User: Which surface of the target does this minibinder cover? The target is the probable chemoreceptor glutamine deamidase CheD from Sulfuricurvum.

Target: MNTKKYIHVGEFYIGIKPTEVCTILGSCVSVCLYDRLERIGGMNHYLIPLWNGKGLQSPKYGNIAIHRLIEGMINIGCRIENLEAKIFGGGNVIDTVSQEAMMVGRKNIVIAQEVLGEYRIPVTARDVGGARGRRIMLESQTGRVLLNYINEER

Starting binder: MTEEEKKLGRRIFLAILLLPDLEVELSEEDKAILKKFLNSEEFKEVYEKAKKRRKELEEEFEEEFEENQ

Predicted structure:
């Protein structure tokens, strides 16, 4: 069993040692990056807050969170051209009838796609949207992400 | 040093220098590997590259500062 690391909203982690990086996602989004040649994975967890007063969301928070993760990977020796990404979360886990709440979730996912596209980082997997929360774990050395939906019973 | 020890030592060094908010727990073995890296032939080249990277970041901040005048 490798080191386990839990991250919360606003945090990221990069596994310079083999690490299982874990988080729980409701409406928040996680971007997982992996460099296949260096065998380093990293994960963030962000929410675009509605409190900024500029409509439903501000892309600045999404850009900042993803930029910090990418720059962190590069600073420890990864290269942008070797990175691949996976995107998770953005669920509508609170029972609401608001069309605005559903559109915010979609915009969070689109922002991730747009920012990663600006860096030319391919998105190789997605599990986004829906009504269920998610627990994910990134295996930093392999880039594998394990996912369980929270409202499933055994 | 094995190849895996070299990689780990380098990554620990770079994380300390360039990612101060990344809280990496270091075992005593990890500290020994870092010390070996600091005394290795590779250290000077890695350090010079890290200094160049930091200078690039400082230049980016200066450009942003000028835009905000």
């Amino acid at each position: 069993m490798n080191t386990k690391k839990y991250i919360h909203v606003g945090e990221f982690y990069i596994g310079i040692k083999p690490t299982e990086v874990c988080t729980i996602l409701g409406s928040c989004v996680s971007v997982c990056l992996y460099d296949r040649l260096e065998r380093i994975g990293g994960m963030n967890h962000y929410l675009i807050p509605l409190w900024n007063g500029k409509g439903l969301q501000s892309p600045k928070y999404g850009n900042i969170a993803i930029h910090r993760l990418i720059e962190g990977m590069i600073n420890i020796g990864c290269r942008i051209e070797n990175l691949e990404a996976k995107i998770f979360g953005g669920g509508n886990v609170i029972d609401t009838v608001s069309q605005e709440a559903m559109m915010v979730g979609r915009k969070n996912i689109v922002i991730a796609q747009e920012v990663l596209g600006e860096y030319r980082i391919p998105v190789t997997a997605r599990d986004v949207g829906g009504a269920r929360g998610r627990r994910i774990m990134l295996e930093s050395q392999t880039g594998r992400v394990l996912l369980n939906y929270i409202n499933e019973e055994r | 040093m094995t190849e895996e020890e070299k990689k780990l030592g380098r990554r620990i060094f770079l994380a300390i220098l360039l990612l101060p908010d990344l809280e990496v727990e270091l075992s005593e073995e990890d500290k020994a590997i870092l010390k070996k890296f600091l005394n290795s032939e590779e250290f000077k080249e890695v350090y010079e590259k890290a200094k160049k990277r930091r200078k690039e970041l400082e230049e980016e901040f200066e450009e942003e500062f000028e835009e905000n005048q």

Reply: It covers a hydrophobic patch formed by the target's Tyr13, Ile16, Ile40 and Ile76, with Lys17 and Glu38 in nearby loops and Glu71, Gly72 and Asn75 along a helix. All the structures and binding changes here come from computation, with none measured.

User: The first round is Leu19Val, in the loop after the binder's first helix. What happens?

Reply: The modelled interface improves. Leucine rests against the target's Gly72, while valine also reaches target Phe12 and Ile76. Binder Asp21 gains packing on that Phe12 and a salt bridge to target Arg68. The shorter side chain probably lets the loop settle closer. This becomes the working design.

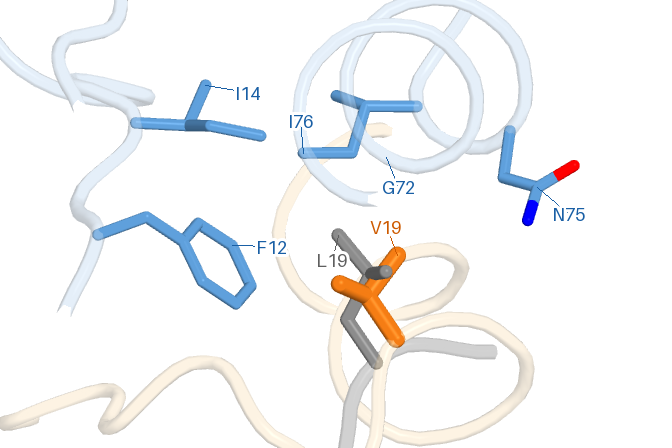
Leu19Val by target Phe12, Gly72 and Ile76, with the old side chain gray, the new one orange and target residues blue. Dashes in these pictures mark polar contacts in a single prediction; some don't hold up in repeat predictions, and the text doesn't count them.

User: What about Leu14Ile+Leu22Phe+Glu23Arg, in the first helix and that loop?

Reply: Predicted binding is much weaker, and no reliable bound arrangement emerges. In the working design, Leu14 touches target Ile76, Leu22 lies on target Tyr13 and Ile14, and Glu23 pairs with target Lys5. Altered shapes or charge repulsion could be responsible, but the swaps cannot be separated.

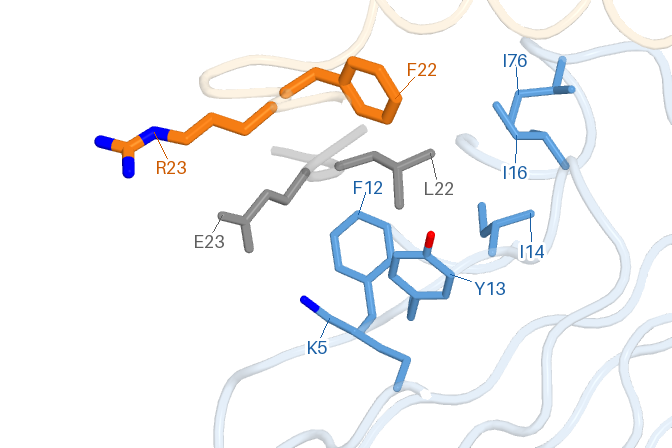
Leu22Phe and Glu23Arg laid onto the earlier pose, near target Lys5, Tyr13 and Ile14.

User: And Ile12Phe+Glu60Lys+Phe61Trp, in the first and third helices?

Reply: This variant is predicted to bind better. Ile12 only grazes target Ile16, whereas phenylalanine covers both Ile16 and Lys17. Positions 60 and 61, previously without lasting contacts, now give target Glu71 a salt bridge and a hydrogen bond. Binder Leu57 also meets Glu71 and Glu64 pairs with target Arg68, though Leu8 and Arg11 lose some packing. Engaging the third helix plausibly helps, but no single swap can be credited. All three are carried forward.

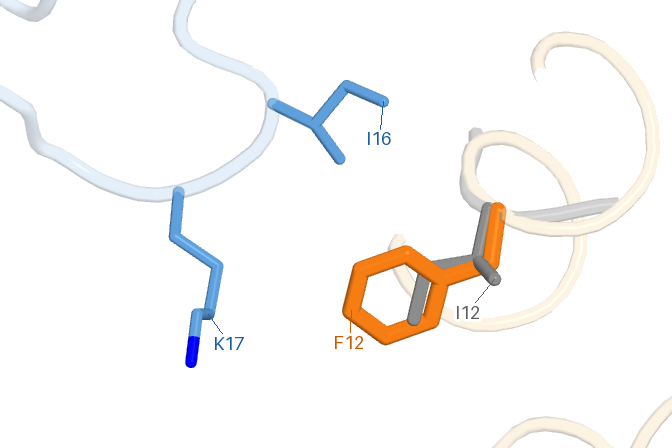
Ile12Phe beside target Ile16 and Lys17.

User: Back in the loop, how does Val19Trp fare?

Reply: It is predicted to impair binding severely, leaving no trustworthy pose. Valine fits against the target's Phe12 and Gly72. Since it also outperforms leucine, the space probably suits a compact side chain. Valine stays.

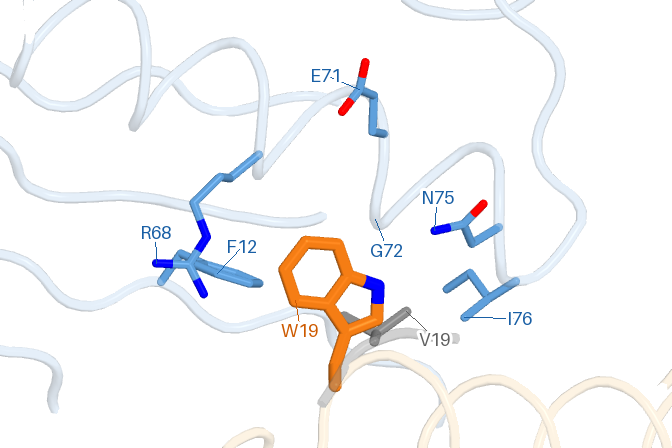
Val19Trp among target Phe12, Gly72, Asn75 and Ile76.

User: What comes of Leu8Tyr+Glu64Asp+Asn68Tyr, in the first and third helices?

Reply: The modelled interface deteriorates. Tyr8 turns a glancing contact into packing on target Ile16, Lys17 and Pro18, and Tyr68 reaches target Trp51 and Gln57. However, the shorter Asp64 loses the salt bridge to target Arg68, and binder Phe12 leaves Lys17. Those losses may outweigh the added packing, so the set is dropped.

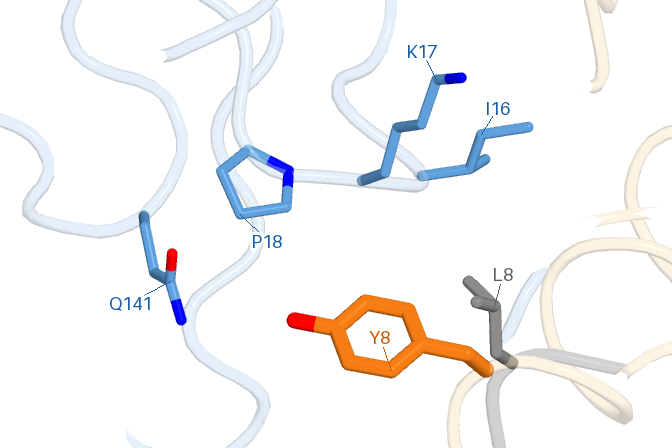
Leu8Tyr beside target Ile16, Lys17 and Pro18.

User: Does Ser27Asp, just before the second helix, change anything?

Reply: Predicted binding is about the same. Serine has no lasting contact, while aspartate forms a salt bridge with target Lys17. That lysine already pairs with binder Asp30, so another partner may add little. The swap is not kept.

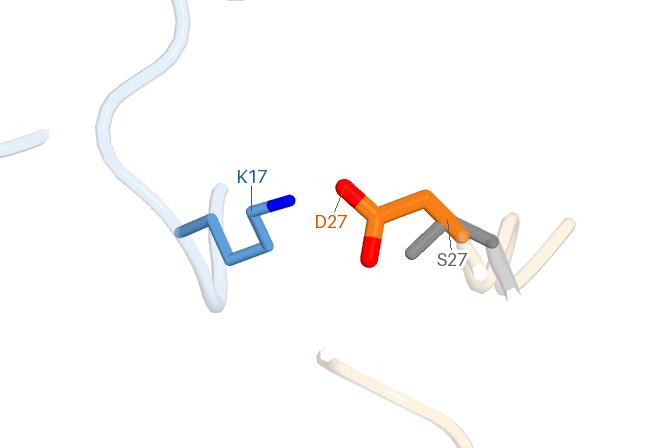
Ser27Asp near target Lys17.

User: How about Leu14Tyr+Leu18Phe, both in the first helix?

Reply: The pair is predicted to bind far worse. The rings keep the leucines' contacts, 14 with target Ile76 and 18 with target Asn75, and neighboring binder residues gain packing on Ile76. But the third helix loses its Leu57 and Trp61 contacts with target Glu71, and its Glu64 bridge to target Arg68. The added bulk may shift the binder's seating. Both leucines stay.

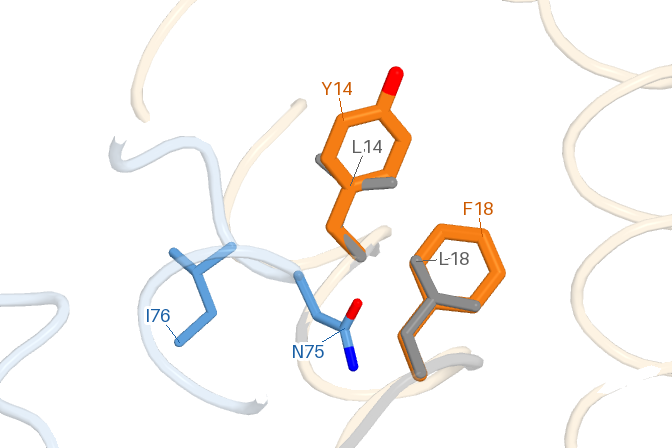
Leu14Tyr and Leu18Phe against target Asn75 and Ile76.

User: What does Asp21Gly do in the loop?

Reply: The modelled interface is essentially as good as before. Glycine gives up the salt bridge to target Arg68 and most of the packing on target Phe12, which suggests these contacts are dispensable. With nothing gained, the working design keeps aspartate.

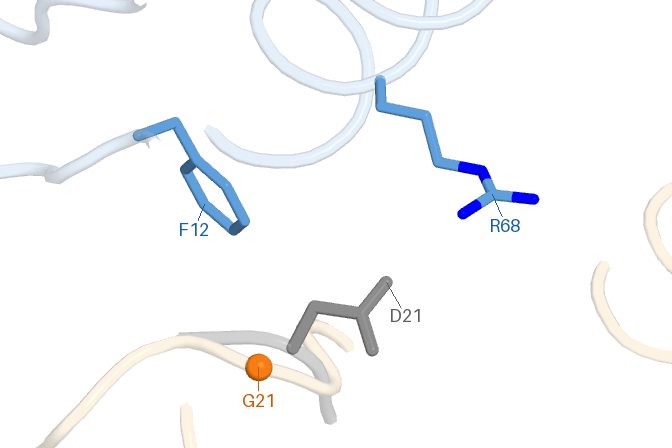
Asp21Gly near target Phe12 and Arg68.

User: And Glu23Gly, in the same loop?

Reply: Predicted binding is weaker. The salt bridge to target Lys5 disappears, as do hydrogen bonds from binder Leu18 to target Asn75 and binder Trp61 to target Glu71. New contacts with target Ile16 and Glu71 do not compensate. Leaving Lys5 unpaired and loosening the loop could both contribute, and glutamate is retained.

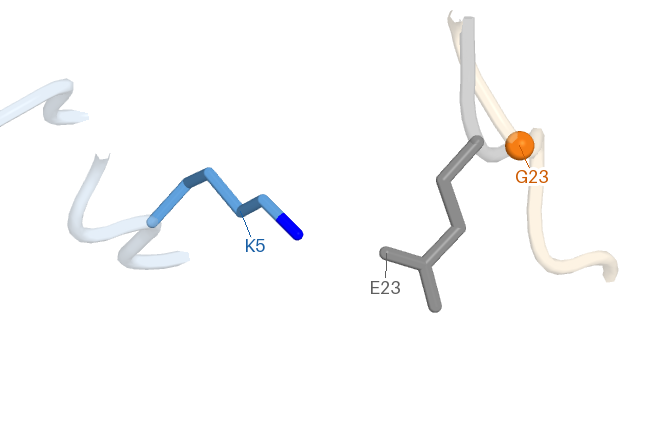
Glu23Gly near target Lys5.

User: What about Asn68Thr, at the end of the binder's third helix?

Reply: It makes no real difference to predicted binding. Asparagine only brushes the target's Lys60 and Ile64, and threonine makes no lasting contact, so there seems little to lose. The working design is unchanged.

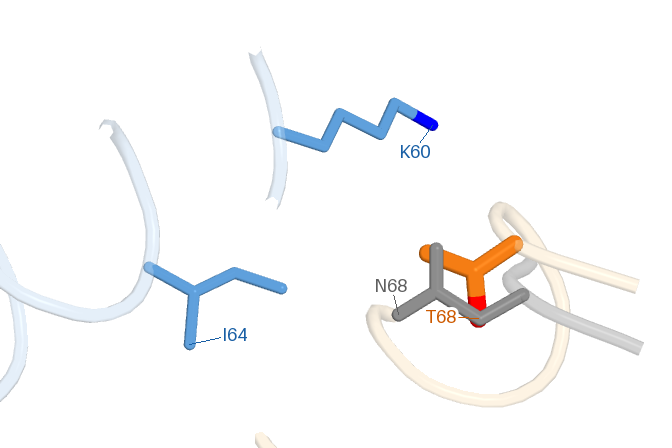
Asn68Thr near target Lys60 and Ile64.

User: How does Arg11Tyr, in the first helix, turn out?

Reply: The modelled interface deteriorates sharply. Arginine lies on target Ile40, forms a salt bridge with target Glu38 and hydrogen-bonds to its backbone. Tyrosine adds packing on target Ile16 and Ile76 and still hydrogen-bonds to Glu38, but loses the charge pairing and backbone bond. Binder Trp61 also releases target Glu71. Extra hydrophobic contact apparently cannot replace arginine's polar grip, so Arg11 stays.

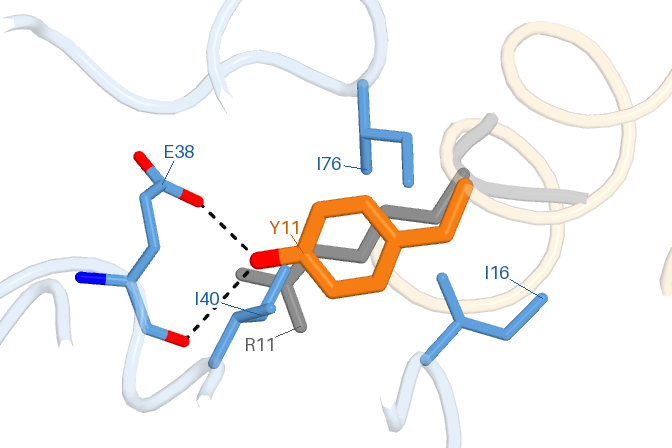
Arg11Tyr among target Ile16, Glu38, Ile40 and Ile76.

User: What happens with Phe12Met+Glu23Gln+Val24Arg, in the first helix and loop?

Reply: Together they are predicted to impair binding. Methionine loses the ring's packing on target Lys17 and hardly reaches Ile16. Glutamine trades the salt bridge to target Lys5 for hydrogen bonds to Lys5 and Glu11, and Arg24 loses valine's faint touch on Ile16. Thinner packing and the missing charge pair are both plausible causes. None is carried forward.

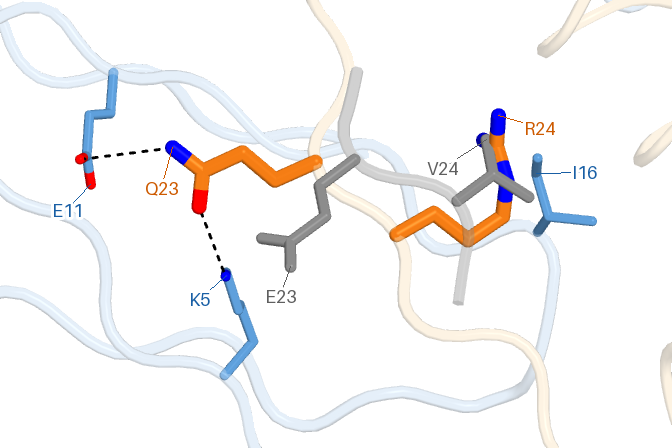
Glu23Gln and Val24Arg near target Lys5, Glu11 and Ile16.

User: And Arg11His, back in the first helix?

Reply: It is predicted to bind worse. Histidine contacts the target's Ile16, Ile40 and Ile76, hydrogen-bonding to Glu38 and the Ile76 backbone. Binder Lys7 takes over the bond to the Glu38 backbone, which may soften the loss. As with tyrosine, though, the salt bridge and binder Trp61's bond to target Glu71 vanish. Arginine's reach and charge seem to matter, and it remains.

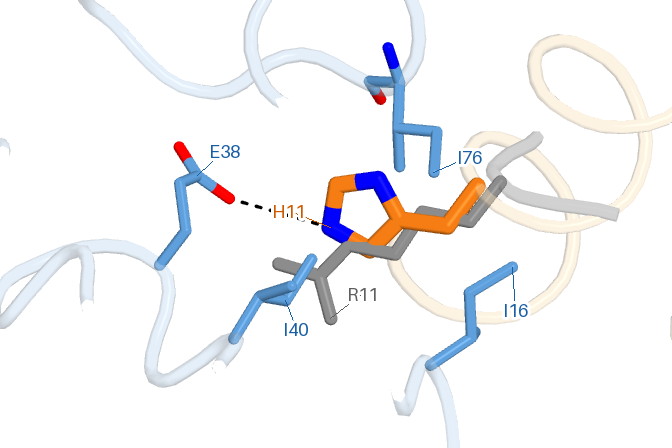
Arg11His among target Ile16, Glu38, Ile40 and Ile76.

User: What of Leu18Trp+Lys60Glu, in the first and third helices?

Reply: Predicted binding is far weaker, with no dependable pose to inspect. Leu18 normally sits against target Asn75 and bonds to it through the backbone, while binder Lys60 pairs with target Glu71. Tryptophan may crowd the first site and glutamate may be repelled at the second. Both are discarded.

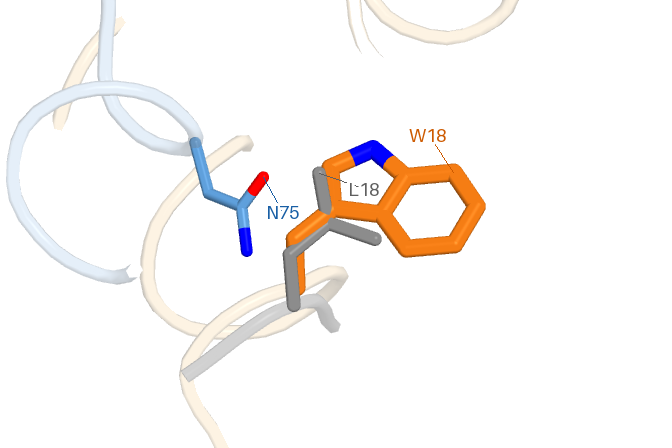
Leu18Trp beside target Asn75.

User: How do Leu38Lys+Phe65Met, in the second and third helices, fare?

Reply: They are predicted to improve binding. Neither position holds a steady contact with the target before or after, so the contacts do not explain the gain. Both swaps join the working design.

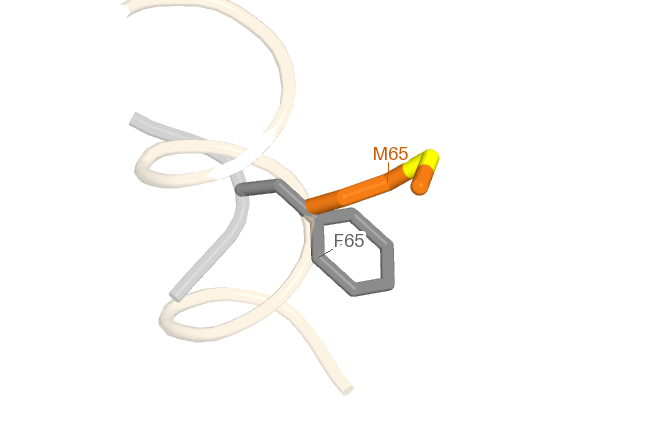
Phe65Met, with no target residue close enough to draw.

User: And Glu62Gly, in the third helix?

Reply: Predicted binding holds about level. Neither side chain engages the target. Binder Trp61 gains packing on target Gln57 and Arg68, while Leu57 leaves target Glu71 and Leu18 loses its bond to target Asn75. These shifts may cancel out, and the swap is not adopted.

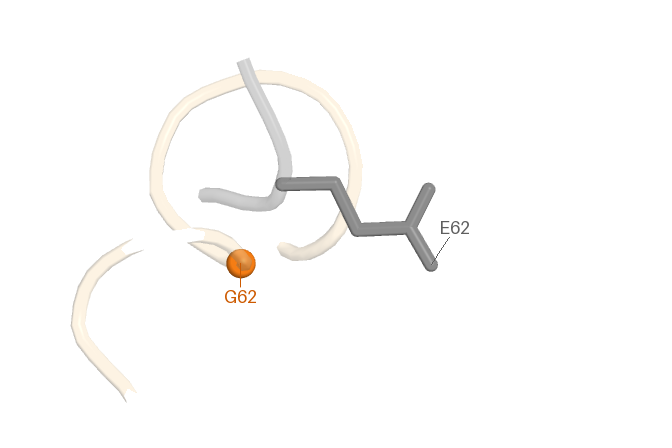
Glu62Gly, with no target residue close enough to draw.

User: What about Ala15Asp+Glu25Met+Leu57Gly, across the first helix, loop and third helix?

Reply: The variant is predicted to bind much worse, and its placement is uncertain. Ala15 lies just within reach of target Ile16 and Ile76, an unfavorable setting for a charge. Glu25 has no lasting contact, while glycine removes Leu57's side chain from target Glu71 and may weaken the helix. The blame cannot be divided, and all are dropped.

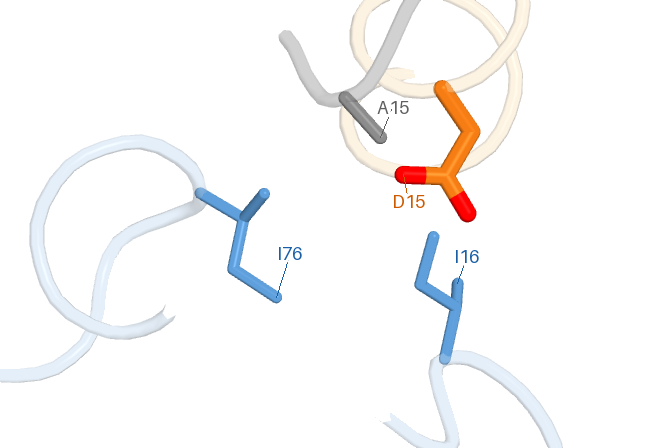
Ala15Asp laid onto the earlier pose, near target Ile16 and Ile76.

User: How does Glu23Pro+Glu62Gly, in the loop and third helix, compare?

Reply: Predicted binding is roughly unchanged. Proline gives up the salt bridge to target Lys5 but lies against target Tyr13, and binder Glu25 pairs with Lys5 instead. That substitute partner, plus a stiffer loop, may explain why this fares differently from Glu23Gly. Position 62 still touches nothing, and binder Leu57 and Glu64 lose their contacts. The working design stands.

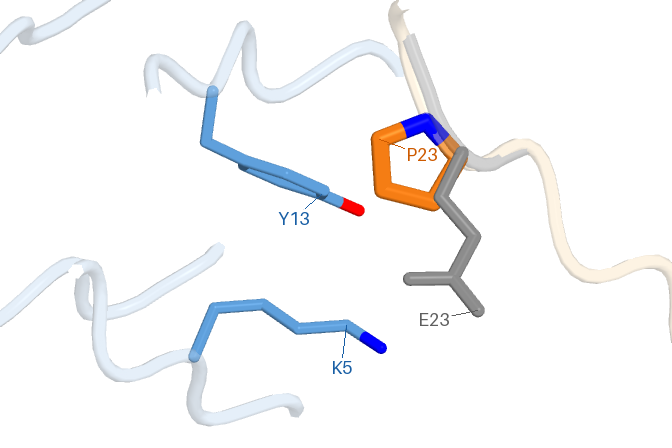
Glu23Pro near target Lys5 and Tyr13.

User: And Leu22His+Arg53Gln, also in the loop and third helix?

Reply: The modelled interface deteriorates greatly. Histidine keeps leucine's contacts with target Tyr13 and Ile14 and bonds to the Ile14 backbone, but loses target Phe12. Glutamine drops arginine's hydrogen bond to target Asn75. Binder Arg11 and Leu18 lose hydrogen bonds too, and Val19 leaves target Gly72. A polar ring on this hydrophobic strand may unseat the loop, though either swap could be responsible. Neither is kept.

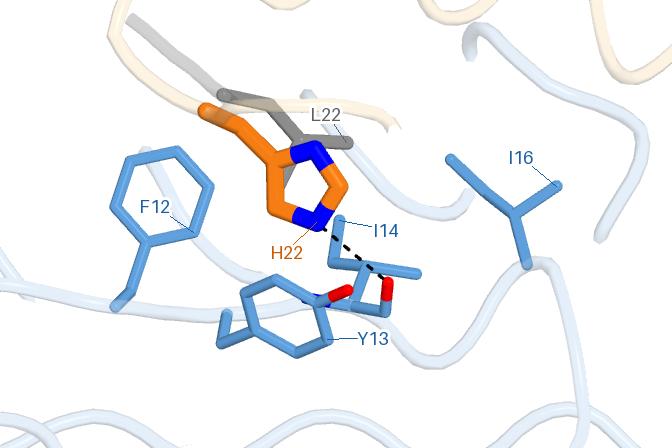
Leu22His against target Phe12, Tyr13 and Ile14.

User: Which design comes out best overall?

Reply: The one carrying Ile12Phe+Leu19Val+Leu38Lys+Glu60Lys+Phe61Trp+Phe65Met. It is predicted to bind far better than the start, and its interface is modelled with confidence.

Final binder: MTEEEKKLGRRFFLAILLVPDLEVELSEEDKAILKKFKNSEEFKEVYEKAKKRRKELEEKWEEEMEENQ

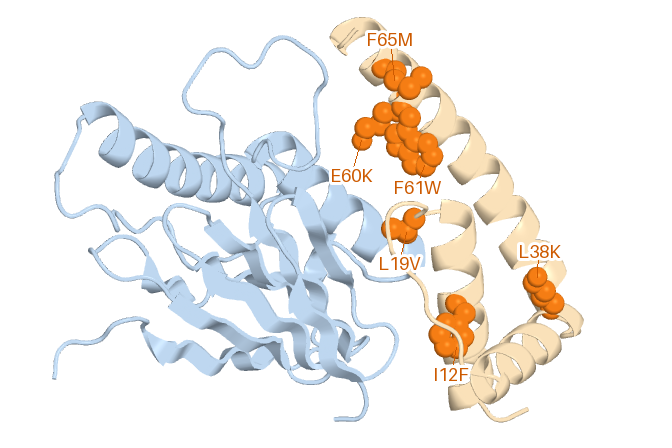
The final complex, with the target pale blue, the binder pale orange and side chains that differ from the start as orange spheres.

User: So what does this target want from a binder?

Reply: The predictions favor a closely fitted hydrophobic center. Its clearest feature is a compact valine at binder position 19, against target Phe12 and Gly72. Around it, though tested only in combinations, they favor leucines at 14, 18 and 22, facing target Ile76, Asn75 and the strand from Phe12 to Ile14. The same caution applies to a small residue at 15 and to phenylalanine at 12, over target Ile16 and Lys17.

At the rim, they favor arginine at binder position 11 for target Glu38, and an acidic partner for target Lys5, supplied from 23 or possibly 25. The best design also pairs Asp30 with target Lys17. Its third helix sets Arg53 against target Asn75, Leu57 and Lys60 against target Glu71, and Glu64 against target Arg68, although their individual worth is unresolved.

Binder positions 21, 27, 62 and 68 tolerate the single swaps tried. The predictions argue against tryptophan at 19, tyrosine or histidine at 11 and glycine at 23, and more tentatively against large rings at 14 and 18, a polar residue at 22 or a charge at 15. They give little reason to add packing at the expense of the charge pairs around it.